Design review of a minibinder for a DinB superfamily protein

A glutamate sits in the middle of the site on this bacterial DinB superfamily protein, on a helix it shares with methionines, histidines and an isoleucine. Nearby loops add leucine, tryptophan and charged side chains.

Target sequence: MKQRATKTIILAEGDPEQKRAEILNYFHQTFDIDEKLYDTLKYDDTFYLRADRLRHPLIFYFGHTATFFINKLTIARVIEQRINPSYESMFAVGVDEMSWDDLDERHYNWPTRQQVKAYRDQARELVDGLIRKLPLSLPITWESPWWGIMMGIEHERIHLETSSVLIRQLPIDQVVQLPDWEICLENRGAAGQPAAAGGRGEGGAGQAEEPSALWLGQRVR

The starting binder has 65 residues: MSFSEFLKLFTGDSDFEFNEEDLSEFIKEHIPEGEELSLDEQFDLAYEFLDEEFDKYPEYLRYFR

A model of the two together, with the target as the first chain:
Amino acid sequence: MKQRATKTIILAEGDPEQKRAEILNYFHQTFDIDEKLYDTLKYDDTFYLRADRLRHPLIFYFGHTATFFINKLTIARVIEQRINPSYESMFAVGVDEMSWDDLDERHYNWPTRQQVKAYRDQARELVDGLIRKLPLSLPITWESPWWGIMMGIEHERIHLETSSVLIRQLPIDQVVQLPDWEICLENRGAAGQPAAAGGRGEGGAGQAEEPSALWLGQRVR
Amino acid sequence: MSFSEFLKLFTGDSDFEFNEEDLSEFIKEHIPEGEELSLDEQFDLAYEFLDEEFDKYPEYLRYFR
């Protein structure tokens, strides 16, 4: 039986301002872990390799976890203006009406790693602002603007697992081992621990740890 | 919101459908009939279901948005 290494934040109860701080920390730690995962890709060109013929290259998923926030928040009418409509369409396309049968990939003009990182930073800053300013009451339900924020965070966390699988399928000379890679993913998924305001993350404290995401480190050695 | 409706939030506006037998059996096994799920419960069950389905049908990963 596979065990989840991460646990969702409790949305039903708690002090709203402690919950806000907890969500803020969870959000930024999720972004930090995801970008640390992508830092294992040794070359900019590695982002465009197709490790699995049934999946997009990693540049797609690198953009997708950020555009997902913007797309969900726009649908939920939490934000009125998109950051980059072109990216928000491009990084959502993977499973739409352009089926696998339309495989002329030569026409796909992916942005650079640096352009996507800059977009991710803009999305991160926008969502950070929303977490700090939106009214918060508990329970958080699908009727709350907060469901879109939580959906984006949990969606990115699921992609940590699927991106890790894809990275393990890359040629070994395309990836590097980060020194503390195996440890931090398991510490950050549990509910309940507020983080310091202002984006400073705390590693590890007080949460159950499960090792499933750490298995990636064995492959890249 | 039903569990089925919640799962659609992860696949967006695609025409993709999860295996109907698997979903029906998962709901029967994990969700008492008539029970309204909290958002916490929806996320926890979604993780469990998706993990099982991606193991069985790796091609579903294309449709995960």
């Amino acid at each position: 039986m596979k065990q989840r290494a991460t646990k969702t934040i409790i949305l039903a109860e708690g002090d709203p301002e402690q919950k806000r701080a907890e969500i803020l920390n969870y959000f930024h730690q999720t972004f930090d872990i995801d970008e640390k995962l992508y830092d294992t890709l040794k070359y900019d060109d590695t982002f465009y390799l197709r490790a699995d013929r049934l999946r997009h290259p990693l540049i797609f998923y690198f953009g997708h976890t950020a555009t997902f926030f913007i797309n969900k928040l726009t649908i939920a009418r939490v934000i009125e203006q998109r950051i980059n409509p072109s990216y928000e369409s491009m990084f959502a396309v993977g499973v739409d009406e352009m089926s696998w049968d339309d495989l002329d990939e030569r026409h796909y003009n992916w942005p650079t790693r640096q352009q996507v990182k800059a977009y991710r930073d803009q999305a991160r800053e926008l969502v950070d602002g929303l977490i700090r300013k939106l009214p918060l009451s508990l329970p958080i339900t699908w009727e709350s603007p907060w469901w879109g924020i939580m959906m984006g965070i949990e969606h990115e966390r699921i992609h940590l697992e699927t991106s890790s699988v894809l990275i393990r399928q890359l040629p070994i000379d395309q990836v590097v081992q980060l020194p503390d890679w195996e440890i931090c993913l398991e510490n950050r998924g549990a509910a309940g621990q507020p983080a310091a305001a202002g984006g400073r993350g705390e590693g590890g404290a007080g949460q159950a740890e499960e090792p499933s995401a750490l298995w990636l480190g064995q492959r890249v050695r | 919101m039903s569990f089925s409706e919640f799962l659609k939030l992860f696949t967006g506006d695609s025409d993709f459908e999860f295996n109907e037998e698997d979903l029906s059996e998962f709901i029967k096994e994990h969700i008492p009939e008539g029970e309204e799920l909290s958002l916490d419960e929806q996320f926890d069950l979604a993780y469990e279901f998706l993990d099982e389905e991606f193991d069985k049908y790796p091609e579903y990963l294309r449709y995960f948005r």

Every structure and every verdict on binding here is computed, not measured. Each round mutates the best design so far and is judged against it.

Round 1. The mutations are M1->R and D44->T. The binder's first residue, M1, rests on target W142, while D44 in helix 3 only grazes target T8. The model expects binding to fall, and it cannot place the variant with confidence. Putting a charge where methionine met a tryptophan may be costly, though the lost carboxylate at 44 could also matter. Both mutations are dropped.

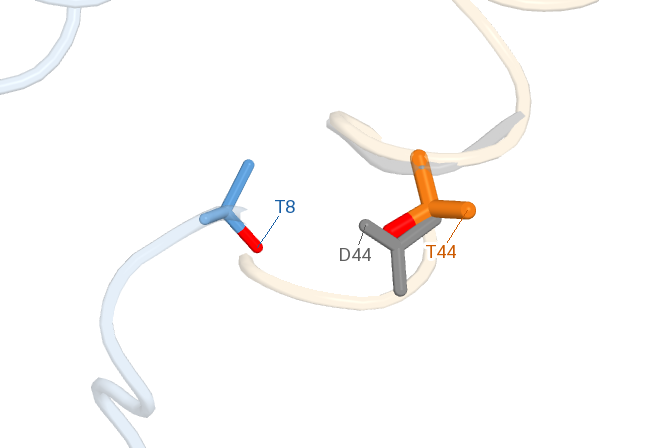
D44->T beside target T8, with the variant laid onto the earlier pose; in close-ups the old side chain is gray, the new one orange and the target's residues blue. These views use one predicted model apiece and draw its polar contacts as dashes; a bond that most other predictions lack is treated as absent in the text.

Round 2. E59->D shortens a helix 4 residue with no steady target contact, and F64->L replaces a ring near the binder's C-terminus that lies against target H155, I158 and H159. After these mutations, predicted affinity is about the same. The binder takes a different pose, in which neither new residue keeps a steady contact. The contacts do not explain why losing the ring costs so little. The starting design stays.

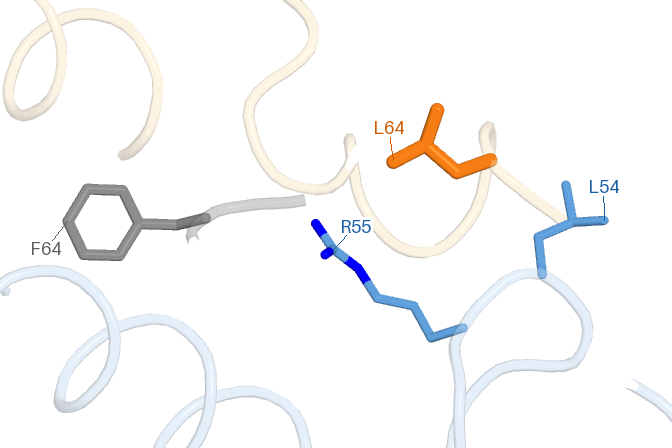
F64->L near target L54 and R55, with the old binder laid onto the new pose.

Round 3. Consider L39->V and D40->Y, both in helix 3. L39 lies against target L11 and W147, and D40 touches target I10 and L11 while hydrogen-bonding to the backbone of L11 and A12. Predicted affinity is lowered, and no reliable pose emerges. Valine has less reach than leucine, and tyrosine is a poor substitute for a compact carboxylate accepting backbone hydrogen bonds, so either could loosen the hold on this loop. Neither is kept.

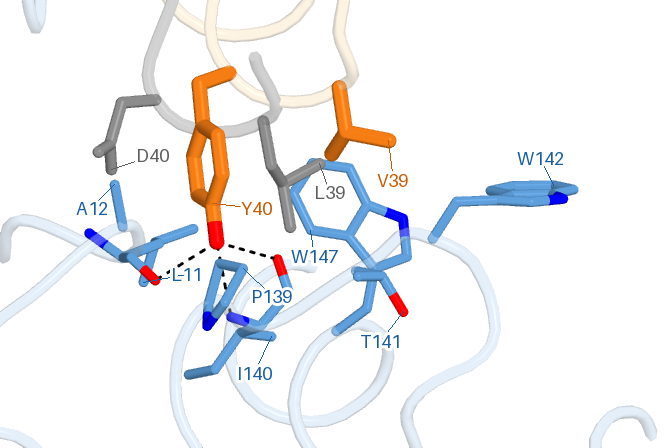
D40->Y and L39->V near target L11, A12, I140, W142 and W147.

Round 4. F10->M changes a helix 1 residue that contacts target M151, H155 and I158, and Q42->L changes a helix 3 residue with no steady contact. The variant's modelled affinity comes out ahead. The pose shifts: M10 meets target E154 and I158, L42 settles on target W142, and binder L39 leaves target L11. A new hydrophobic contact with the tryptophan is a plausible source of the gain, but the two mutations are not separated. Both are carried forward.

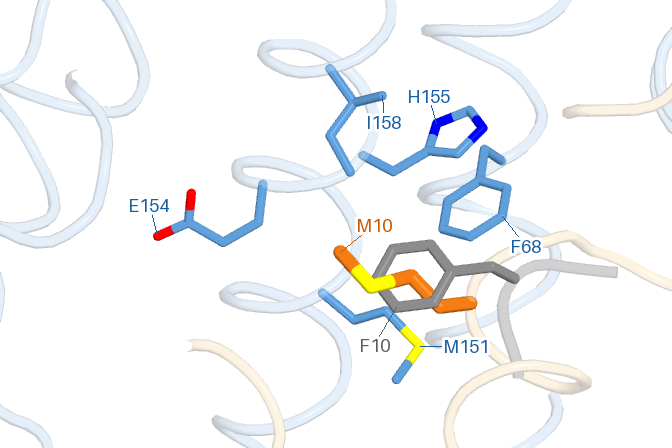
F10->M among target F68, M151, E154, H155 and I158.

Round 5. The mutations are F43->W and Y63->E. F43 in helix 3 sits among target L11, M150, M151 and E154, whereas Y63 in helix 4 has no steady partner on the target. The model expects binding to fall sharply and finds no convincing pose. Tryptophan may be too large for the space that phenylalanine fills, although the new charge at 63 could disturb the binder itself. The round 4 design stands.

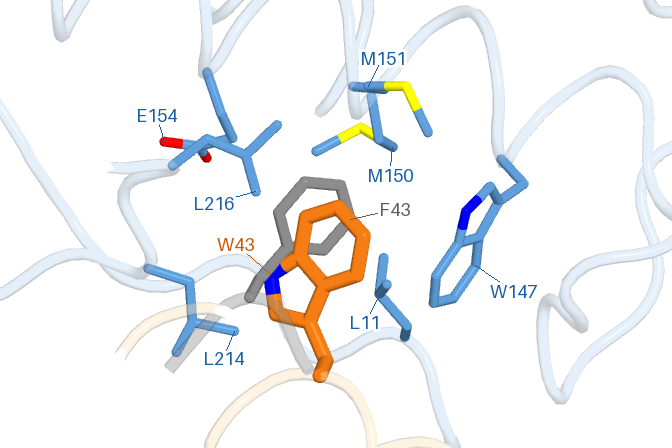
F43->W with target L11, W147, M150, M151 and E154.

Round 6. This round combines G12->A, Y47->N and E48->R. Loop residue G12 brushes target F68 and K72, and E48 in helix 3 has no steady contact. Its neighbour Y47 touches target R4, T6, E154 and I158, and hydrogen-bonds to both the side chain and backbone of E154. Afterwards, predicted affinity is far lower, with no dependable pose. Asparagine probably lacks the reach to replace tyrosine's bonds and packing, though the other mutations may share the cost. All are discarded.

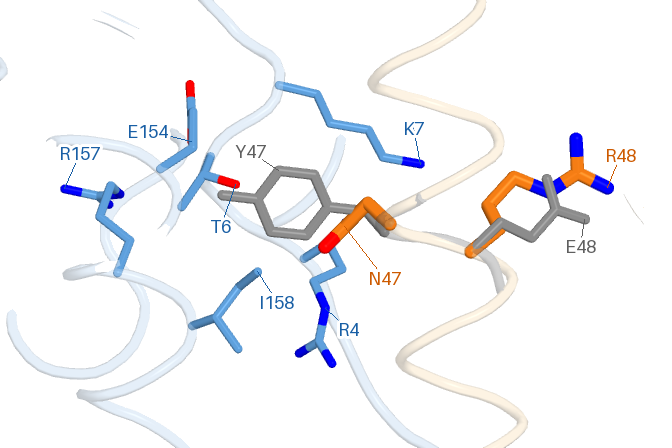
Y47->N and E48->R near target R4, T6, E154, R157 and I158, with the variant laid onto the earlier pose.

Round 7. Consider M10->F, D13->N and A46->G. M10 contacts target E154 and I158, while D13 in a loop and A46 in helix 3 have no steady contacts. Predicted affinity is raised by a wide margin. The pose shifts, and the restored F10 covers target M151, E154, H155 and I158, while N13 and G46 stay out of steady contact. The ring's broader coverage may help, which would suggest that round 4 gained in spite of its methionine, but indirect effects from positions 13 and 46 cannot be excluded. All three are carried forward, along with L42.

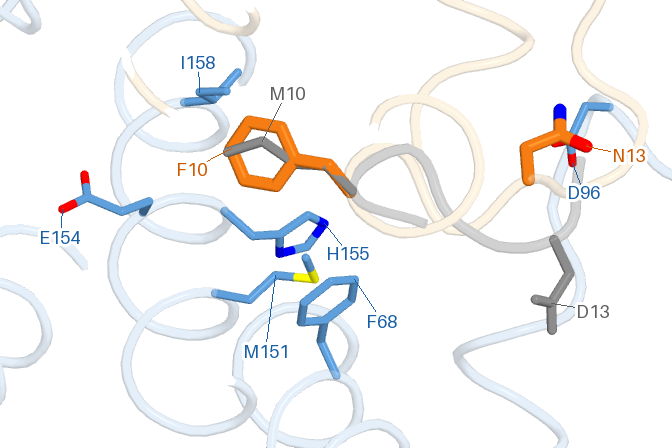
M10->F and D13->N near target F68, D96, M151, E154, H155 and I158.

Round 8. D40->K reverses the charge that hydrogen-bonds to the backbone of target L11 and A12, and R65->N shortens the binder's last residue. R65 forms a salt bridge with target E97 and a hydrogen bond to the backbone of target A92, while its own backbone bonds to target H64, H155 and H159. The variant comes out far behind in predicted affinity and has no trustworthy pose. Lysine's side chain cannot accept hydrogen bonds as aspartate does, and asparagine cannot form a salt bridge, so both ends of the interface may suffer. Neither mutation is kept.

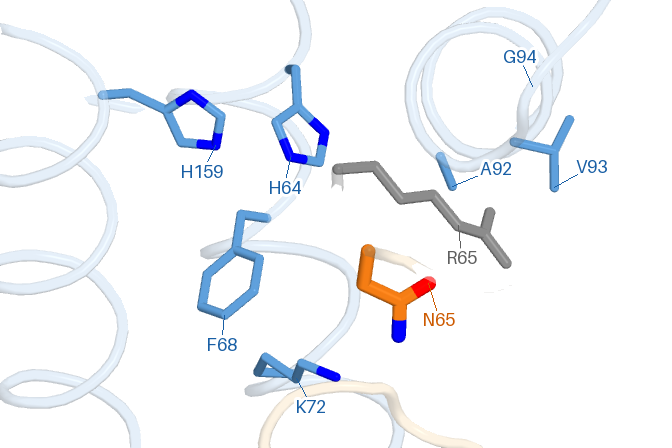
R65->N among target H64, F68, A92, V93 and H159.

Round 9. The mutations are L61->F and F64->Y. L61 in helix 4 leans on target R55, and F64 lies against target H155, I158, H159 and T162. The model expects binding to fall. In a shifted pose, F61 only skims target E161 and V165, and Y64 only skims target R55. Binder R65 loses its bonds to target H64 and H155, and binder L9 stops packing against target K72. The added bulk may unseat the binder's C-terminal end. The round 7 design stands.

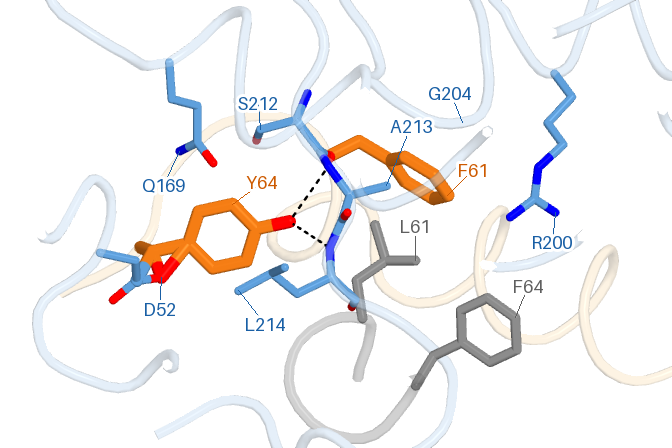
F64->Y and L61->F near target D52, Q169, S212, A213 and L214, with the old binder laid onto the new pose.

Round 10. L9->E and F43->K both introduce charges. L9 in helix 1 contacts target K72, W142, W147 and M151, with its backbone hydrogen-bonded to K72, and F43 occupies its place among target L11, M150, M151 and E154. After these mutations, computed affinity is much lower, and the binder has no settled pose. Although opposite charges lie near both positions, the surroundings are largely nonpolar, and burying a charge there probably costs more than pairing repays. Both are dropped.

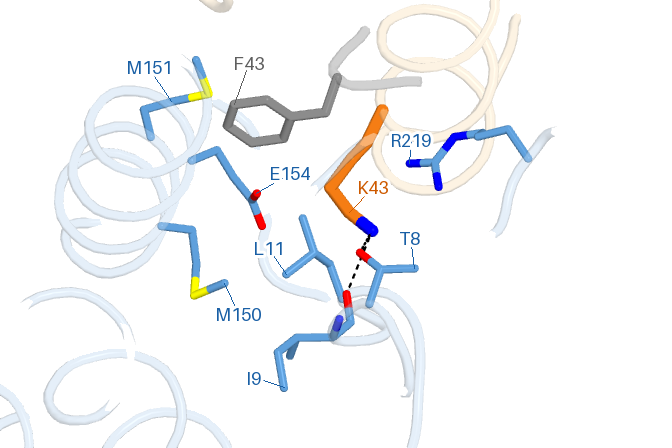
F43->K with target L11, M150, M151, E154 and R219.

Round 11. Consider R62->M together with R65->N. R62 in helix 4 rests on target W100, and R65 has the salt bridge and hydrogen bonds described in round 8. Predicted affinity is greatly lowered. The pose shifts, with M62 meeting target D52 and R55 and binder L61 moving from target R55 to T162. N65 keeps the backbone bonds to target H64 and H155 but loses the links to A92, E97 and H159. Both variants with N65 fare badly, which suggests a role for arginine beside this acidic loop, though neither isolates it. The mutations are not kept.

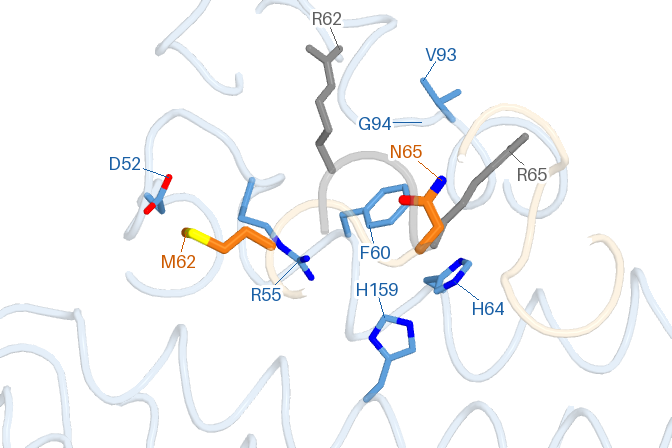
R65->N and R62->M near target D52, R55, H64, V93 and H159.

Round 12. S2->T and S14->D change two binder loop serines, neither in steady contact with the target. Set against the best design so far, the variant comes out ahead in modelled affinity. The new residues make no steady contacts either, although binder L61 now also touches target T162. The contacts offer little explanation, and the effect may be indirect. Both mutations are carried forward.

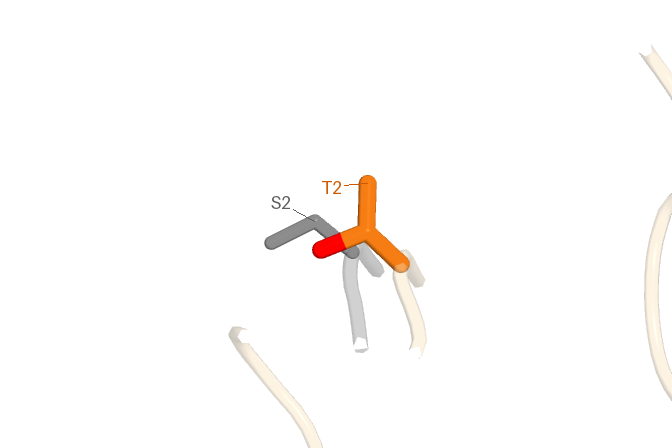
S2->T, with no target residue close enough to be drawn.

Round 13. The mutations are L9->I and Y47->F. L9 contacts target K72, W142, W147 and M151, while Y47 hydrogen-bonds to target E154 and lies against E154, I158 and R219. The model expects binding to fall steeply. I9 keeps its other contacts but misses W147. F47 still meets E154 and I158, but loses R219 and the hydrogen bonds. Together with round 6, this suggests that position 47 needs both the ring and its hydroxyl, though isoleucine's different branching may also cost something. Neither is kept.

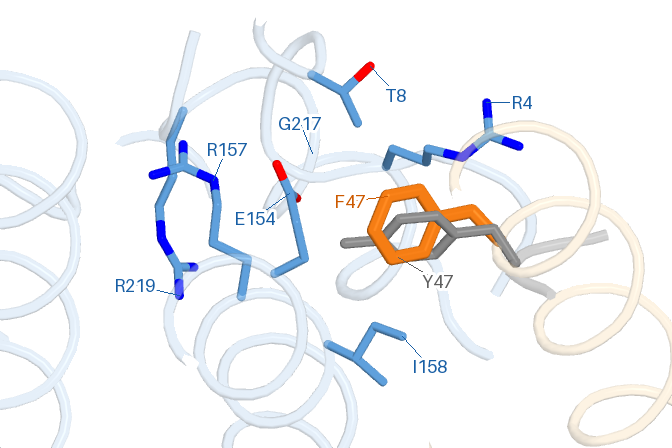
Y47->F with target R4, E154, R157, I158 and R219.

Round 14. F6->L replaces a helix 1 ring that rests on target W142 and M151. F43->Y adds a hydroxyl to the ring that touches target L11, M150, M151, E154 and now R219. Afterwards, predicted affinity is far lower, and the variant cannot be placed reliably. The hydroxyl may crowd a snug, mostly nonpolar space, and leucine may cover W142 less well. Both are discarded.

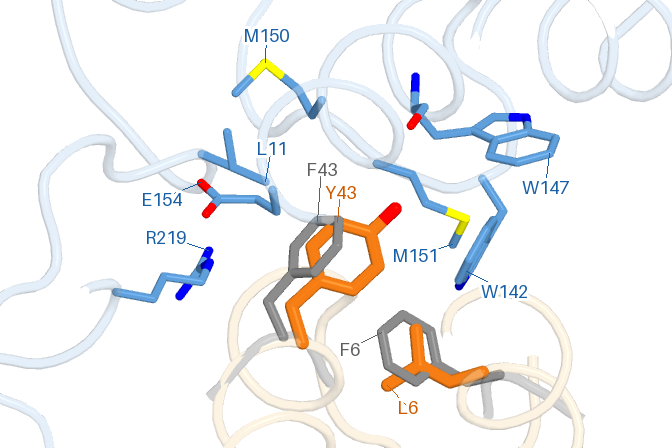
F43->Y and F6->L near target L11, W142, M150, M151 and E154, with the variant laid onto the earlier pose.

Round 15. Consider I27->V in helix 2 and E53->Q in helix 3, where neither residue has a steady target contact. Predicted affinity is neither clearly raised nor lowered. V27 and Q53 likewise make no steady contact, which fits mild changes away from the interface. The round 12 design stays.

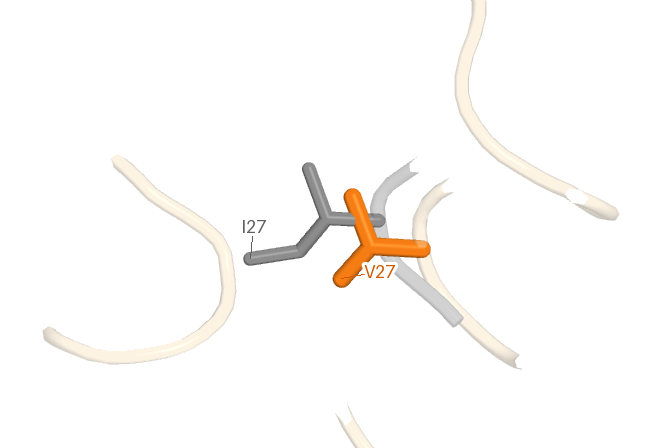
I27->V, with no target residue near enough to appear.

Round 16. The mutations are F43->L and R62->H. F43 contacts target L11, M150, M151, E154 and R219, and R62 now forms a salt bridge with target E97. The variant's predicted affinity comes out behind. L43 retains M150, M151 and E154 but no longer reaches L11 or R219. H62 touches target V95 and D96 without a salt bridge, and binder Y47 picks up target R157. Leucine probably underfills the space, and the lost charge pair may add to the cost. Neither mutation is kept.

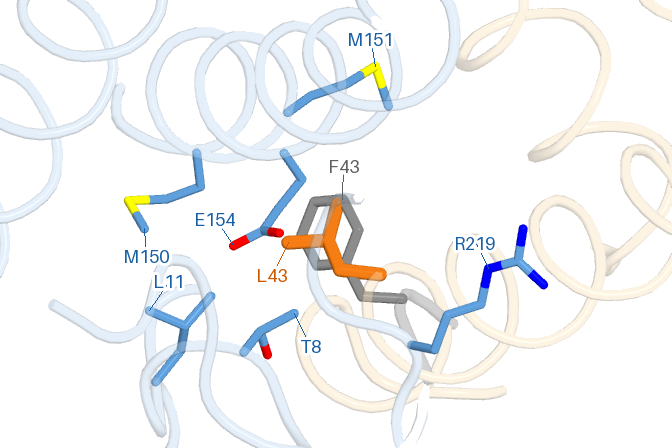
F43->L among target T8, L11, M150, M151, E154 and R219.

The best design overall is the one from round 12, carrying S2->T, D13->N, S14->D, Q42->L and A46->G. It is predicted to bind far better than the start, and its modelled interface is confident.

Final sequence: MTFSEFLKLFTGNDDFEFNEEDLSEFIKEHIPEGEELSLDELFDLGYEFLDEEFDKYPEYLRYFR

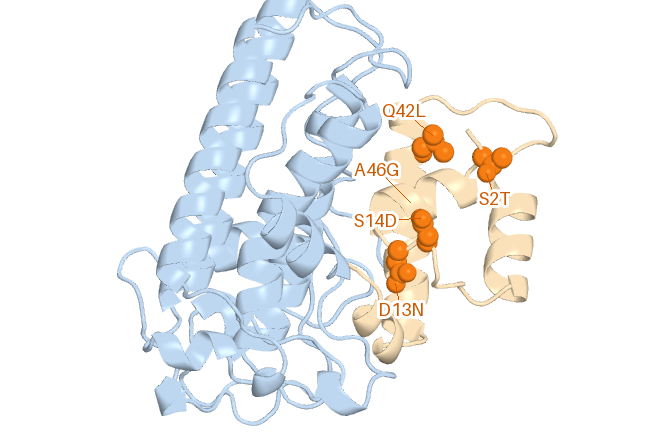
The whole final complex, with the target pale blue, the binder pale orange and the side chains that differ from the start as orange spheres.

The predictions favor a hydrophobic core with polar anchors around it, although every round changes several residues, so single-position preferences remain inferences. At the centre, they favor phenylalanine at binder positions 10 and 43 against target M151 and E154, and tyrosine at 47 to hydrogen-bond with E154. Binder F6, L9, L39 and L42 supply nonpolar cover for target W142, with L9 and L39 also reaching W147.

At one edge, the predictions favor aspartate at binder position 40 for the backbone of target L11 and A12, and at 44, which pairs with target K7 and R219 in the final model. At the other, they favor arginines at binder positions 62 and 65 facing target E97 and D96. Binder L61 and F64 pack nearby, although a variant with leucine at 64 holds level in another pose. The changes to avoid, on these predictions, are charges in the hydrophobic core, a larger, smaller or more polar side chain at 43, loss of the hydroxyl at 47, extra bulk at 61 and 64 together, and removal of the charged anchors.